Scientist: A phenylalanine in a target loop sits at the heart of this site. The target is the UPF0235 protein EF513_02405, from a Rickettsiales endosymbiont of Stachyamoeba lipophora, and the binder is a nanobody, numbered sequentially along its chain.

Target: MVRGLGLFQEYLPFQIIDNYILLLVKASPNAAKNNFGKMLEIASGKWAVKIMVTAKPKDNEANEAIIKFLSEFLKIAKSKIAIITGNTSKIKTVKINENSPEVVIRLKSLL

Starting binder: QVQLQESGGGLVQAGGSLRLSCAASAALSRFIPAGWYRQAPGKERAAAAAATRSGNTIAADSVKGRFTISRDNAKNTVYLQMNSLKPEDTAVYYCAAMTGESTREEYWGQGTQVTVSS

Predicted structure:
Amino acid sequence: MVRGLGLFQEYLPFQIIDNYILLLVKASPNAAKNNFGKMLEIASGKWAVKIMVTAKPKDNEANEAIIKFLSEFLKIAKSKIAIITGNTSKIKTVKINENSPEVVIRLKSLL
Amino acid sequence: QVQLQESGGGLVQAGGSLRLSCAASAALSRFIPAGWYRQAPGKERAAAAAATRSGNTIAADSVKGRFTISRDNAKNTVYLQMNSLKPEDTAVYYCAAMTGESTREEYWGQGTQVTVSS
């Protein structure tokens, strides 16, 4: 059963599923600094958060940078964060094995 | 407690326009997102349009290109401009907002009727 964030859930880049969160990300490597960009619609009804990383566009380097950046932002261990689809794509699904109120509130701050 | 108050509903001919307003009793910056649901007769309440704090706008496919949402932070008001109205747009329109300060806190207005005659 999908436990949403409440209102407008189908238009958000993340959803809470029991004990984890799925986050849809558009990666932007070779950036001047690590940062979040604006939320964007990547397909009809599919929204992603842009993550800019300084790492080169080599997929392993960008992926590791994204996980590290999210770990620092959410204040959870890197081992709780995995890219489950899109390892070689700019569009990635990230699984966050933590759904504490603090993590959810930090994710909501991106909107 | 935060309150949302809608205005601007009414009766309009097909092809016409209406502008709905939703005044919030607290700063709009607290709401992520804020927008509109609607409930047509005999149907479940469904999202129509919303705006995020960061400026992104969200619209259901059925209203894309016809409805435009905007936020006026100075007036703590969210607007829904509805153009090219169709009879199927007839519904009670509810202002709705989600706060970024908790995991599930949401606020609803009382609803305003929009009736589009053919």

How do they meet?

Colleague: All the structures and outcomes here are computed, not measured. That phenylalanine, F8, and its neighbour L7 lie against a binder surface that includes P33, Y37, A96 and W108. CDR2 meets target M39 and the terminal L111, while CDR3 reaches the target helix carrying P101, V104 and K108. Each candidate is compared with the template, the best design so far.

Scientist: What does A50W+T99D+T103I do?

Colleague: Computed binding goes down. In CDR2, W50 adds target Y11 to its F8 contact. In CDR3, D99 keeps the backbone hydrogen bond to target K108, and I103 trades target V104 for V2. No single change can be blamed.

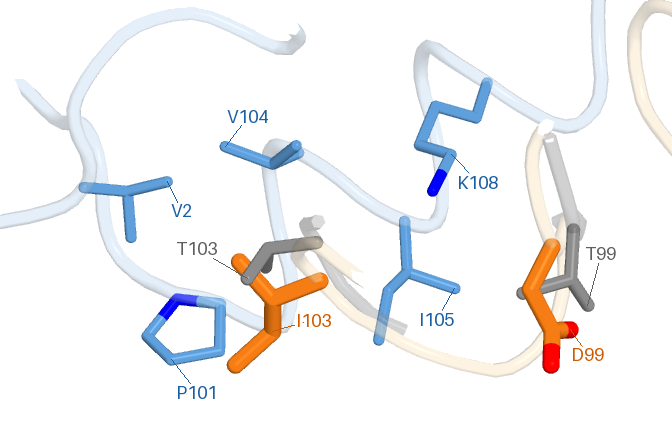
T103I and T99D near target V2, P101, V104 and K108, with old side chains gray, new ones orange and target residues blue. Dashes in these pictures mark polar contacts in a single prediction; the text goes by what most predictions agree on, which may be fewer bonds.

Scientist: And T99A alone?

Colleague: Predicted binding is about the same, so the template stays. This position bonds to target K108 through its backbone, which probably explains why alanine serves as well as threonine.

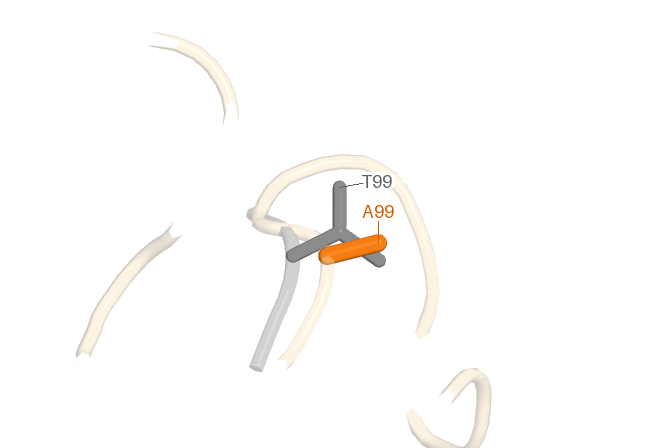
T99A, with no target residue close enough to draw.

Scientist: What about S102W+T103Y in CDR3?

Colleague: Predicted binding is weaker. W102 lies against target N99, S100, P101 and V104, while Y103 shifts to target K108. The backbone bonds from binder positions 99 and 102 to that lysine disappear, suggesting that the two bulky rings rearrange the loop.

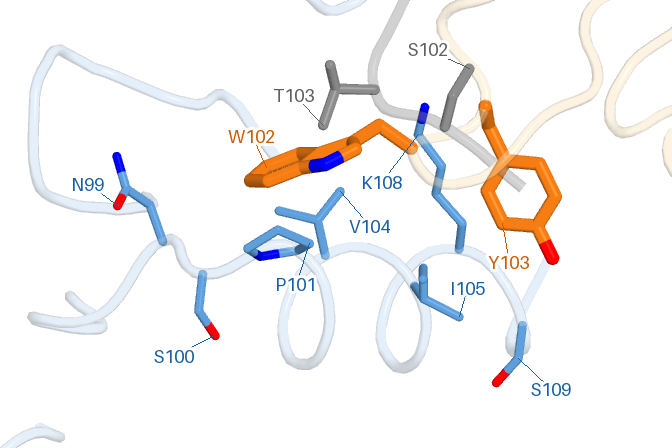
S102W and T103Y near target P101, V104 and K108, with the old binder laid onto the new pose.

Scientist: How does I32L+G100M+R104I fare?

Colleague: It is predicted to bind more weakly. In CDR1, L32 loses isoleucine's contacts with target K108 and L111. Binder M100 now rests on K108 and I104 only grazes it, but backbone bonds from binder R53, T99 and S102 are lost. The new packing apparently cannot compensate.

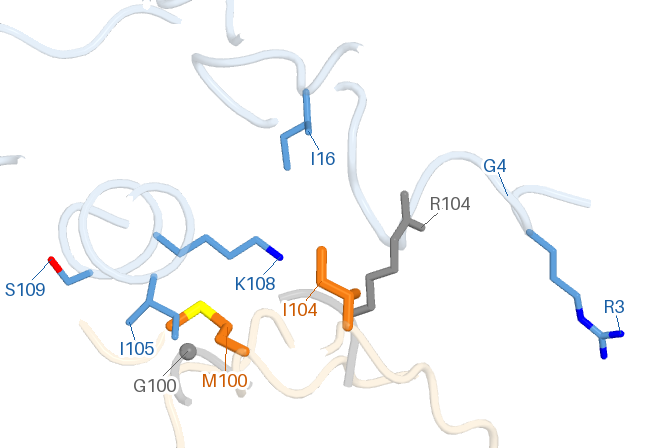
G100M and R104I near target G4, I105 and K108.

Scientist: What happens with I32V+A96P?

Colleague: Computed binding goes down sharply, and no reliable pose emerges. In the template, I32 touches target K108 and L111, and A96, at the base of CDR3, touches target L7 and F8. Proline could distort the backbone there, but this candidate cannot separate the changes.

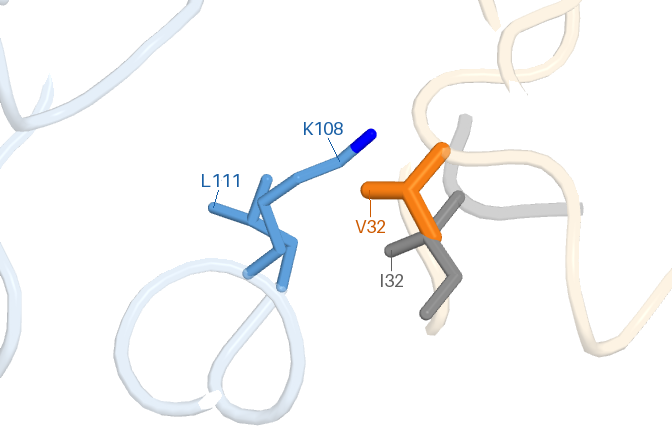
I32V beside target K108 and L111.

Scientist: And G35A, in CDR1?

Colleague: Predicted binding is far weaker, again without a trustworthy pose. The glycine only brushes target F8. There may be no room for a methyl group beside that ring, or the binder's fold may need glycine here.

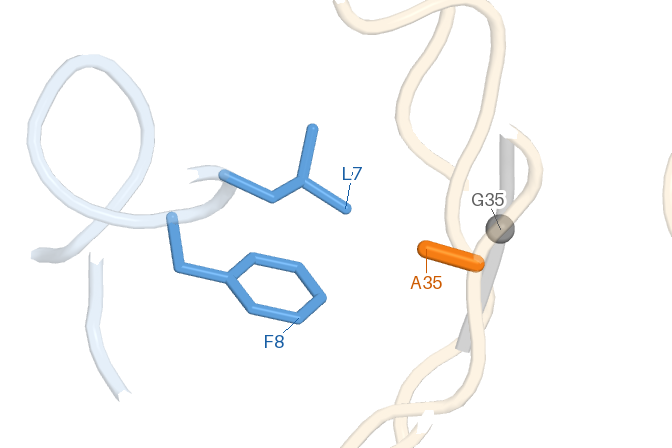
G35A beside target L7 and F8.

Scientist: What comes of I32V+E106D?

Colleague: Computed binding goes up, and this becomes the template. Both side chains shorten but keep their partners: V32 has target K108 and L111, and D106 in CDR3 has target L7. The contacts don't explain the gain. Valine being tolerated here does point to A96P as the likelier cause of the earlier drop.

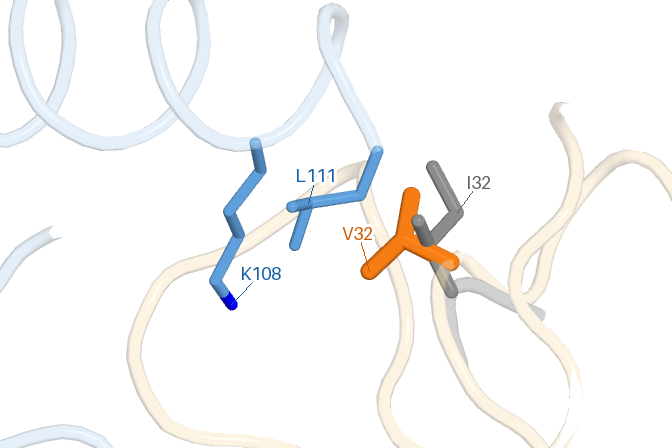
I32V beside target K108 and L111.

Scientist: From there, what does N56G+M98I+T103A do?

Colleague: The candidate is predicted to bind more weakly. Glycine at binder position 56 gives up both packing and a hydrogen bond with target M39. Binder I98 keeps target L7 but loses L5 and K108. Those losses seem to outweigh a new bond from the backbone of A103 to target K108.

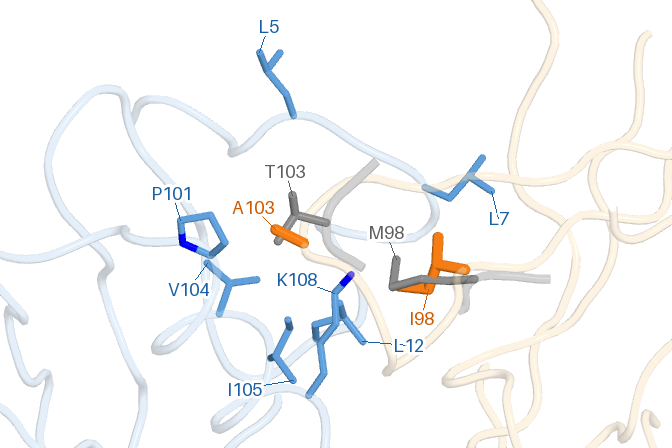
T103A and M98I near target L5, L7, V104 and K108.

Scientist: How about G100P+D106Y?

Colleague: Computed binding goes down a long way. Binder P100 settles against target K108 and Y106 covers target G6 as well as L7, while binder T103 leaves target P101. The contacts hardly account for so large a drop, though proline may constrain CDR3 or tyrosine may crowd the target loop.

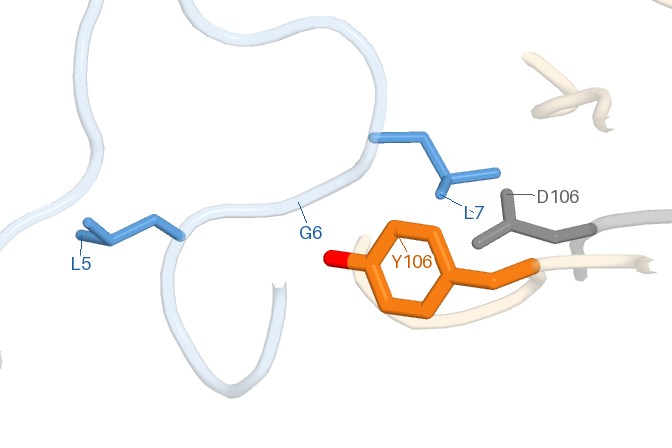
D106Y beside target L5, G6 and L7.

Scientist: And R53Y+N56Y in CDR2?

Colleague: Predicted binding is weaker. Position 53 loses its backbone bond with target L111, and Y56 still touches target M39 but no longer bonds to its backbone. The rings appear to offer little in exchange for those polar links.

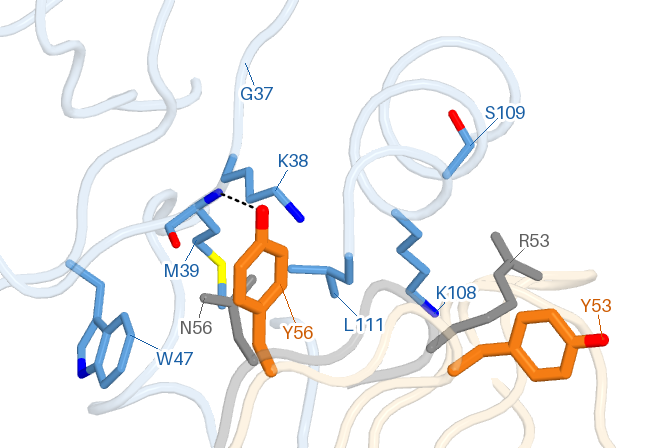
N56Y and R53Y near target M39, S109 and L111.

Scientist: What does V32F+D106E give?

Colleague: It gives weaker predicted binding. F32 only skims target K108 and L111, where valine sits snugly, so the ring may be too large. E106 restores the starting residue against target L7, which may also contribute.

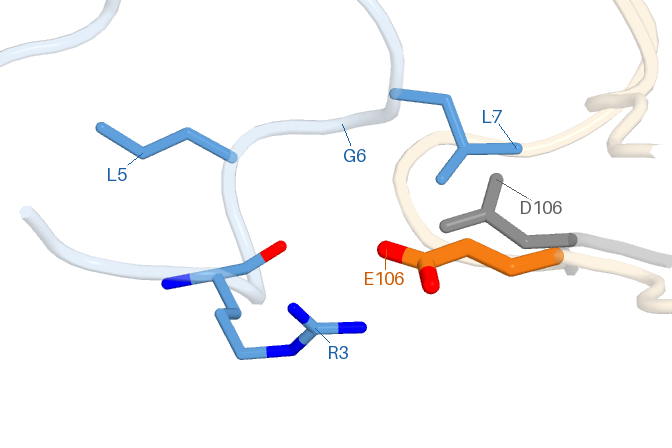
D106E near target L5, G6 and L7.

Scientist: What about T57K+I58V+S102A?

Colleague: Computed binding goes down. In CDR2, K57 finds no lasting partner and V58 keeps target Y11 and W47. A102 exchanges its backbone bond to target K108 for packing on P101 and I105, and binder T103 loses target P101 and V104. This apparent CDR3 shift may cost more than new backbone bonds from binder A60 and E101 return.

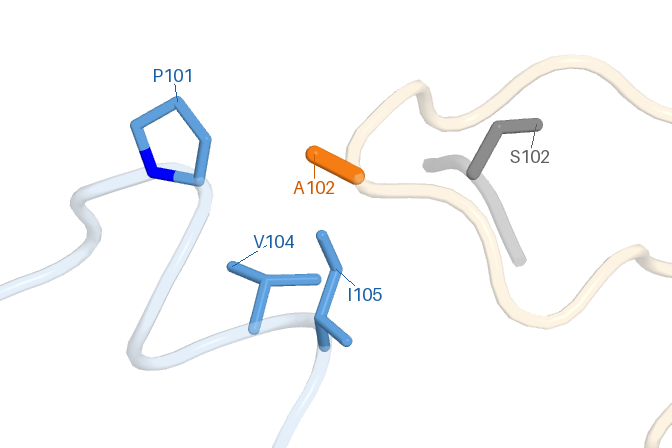
S102A near target P101, V104 and I105.

Scientist: And S54L+I58M+T103A?

Colleague: It is predicted to bind more tightly and becomes the template. L54 replaces serine's side-chain bond to target L111 with packing, keeps the backbone bond there, and adds one to target K38. M58 reaches target M39 as well as Y11 and W47. A103 keeps its packing and again bonds to target K108. Nonpolar side chains plausibly suit these greasy patches, but the credit belongs to the set.

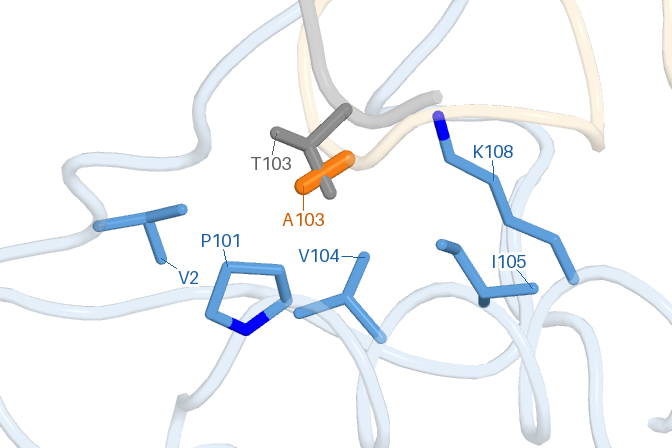
T103A near target P101, V104 and K108.

Scientist: What does P33M do?

Colleague: Predicted binding is stronger, and the change joins the template. This CDR1 position keeps target F8 and now also reaches L12, probably because flexible methionine fills hydrophobic space beyond proline's reach. Elsewhere, binder L54 gains target L110, while binder A48 and R53 lose hydrogen bonds.

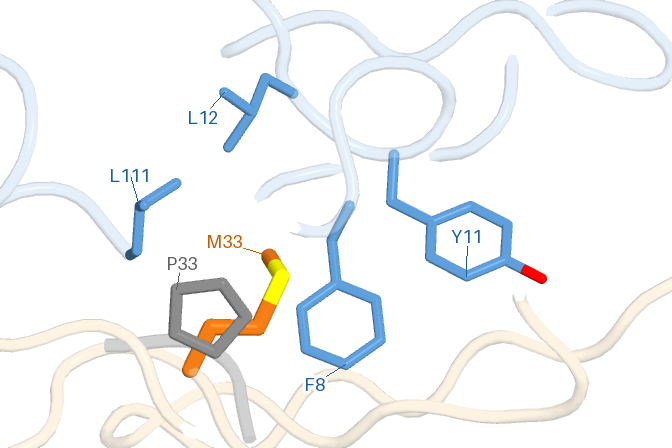
P33M among target F8, Y11, L12 and L111.

Scientist: How does T99A+D106N compare?

Colleague: Computed binding is essentially unchanged, and the template stays. A99 retains the backbone bond to target K108. N106 still rests on target L7, with its hydrogen bond moving from the backbone of L7 to that of L5. A negative charge seems unnecessary here.

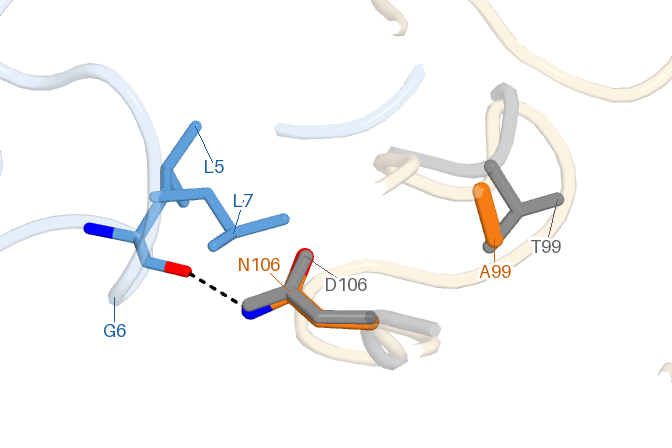
D106N and T99A, with target L5, G6 and L7.

Scientist: And V32N+R53Y+Y107F?

Colleague: Predicted binding is weaker. N32 keeps its packing and adds a bond to the backbone of target K108, Y53 makes a backbone bond with target L111, and binder position 107 still only grazes target L7. The contacts don't explain the loss, although partly burying a polar amide could be costly.

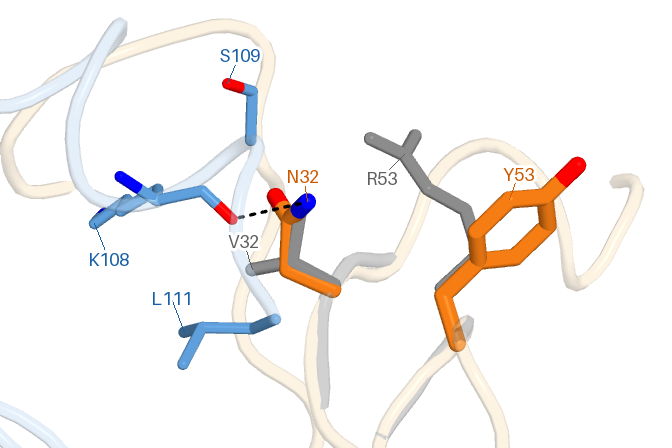
V32N and R53Y near target K108, S109 and L111.

Scientist: Which design comes out best overall?

Colleague: The one carrying I32V+P33M+S54L+I58M+T103A+E106D. It has a confidently modelled interface and is predicted to bind far more tightly than the start.

Final binder: QVQLQESGGGLVQAGGSLRLSCAASAALSRFVMAGWYRQAPGKERAAAAAATRLGNTMAADSVKGRFTISRDNAKNTVYLQMNSLKPEDTAVYYCAAMTGESAREDYWGQGTQVTVSS

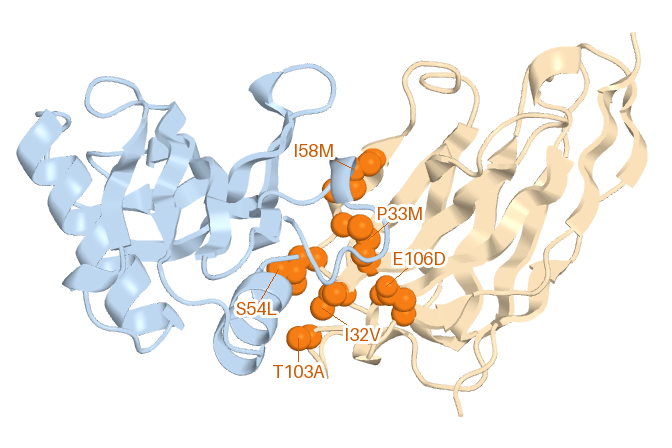
The final complex, with the target pale blue, the binder pale orange and side chains that differ from the start as orange spheres.

Scientist: So what does this target want from a binder?

Colleague: The predictions favor a hydrophobic cradle for target L7, F8, Y11 and L12, built from aromatic Y37 and W108, flexible M33 and M98, and small G35, A47, A50 and A96. Around target L111 they favor compact V32, nonpolar L54 and the hydrogen-bonding hydroxyl of T52. Binder N56 supplies an amide for the backbone of target M39, M58 covers target Y11 and W47, and K64 pairs with target E41.

In CDR3, they favor small S102 and A103, whose backbones join that of T99 in holding target K108, and a short polar residue at 106 beside target L7. They argue most directly against enlarging binder G35. With less certainty, since these changes come in groups, they also argue against proline at binder positions 96 or 100 and bulky rings at 32, 50, 53, 56, 102, 103 or 106.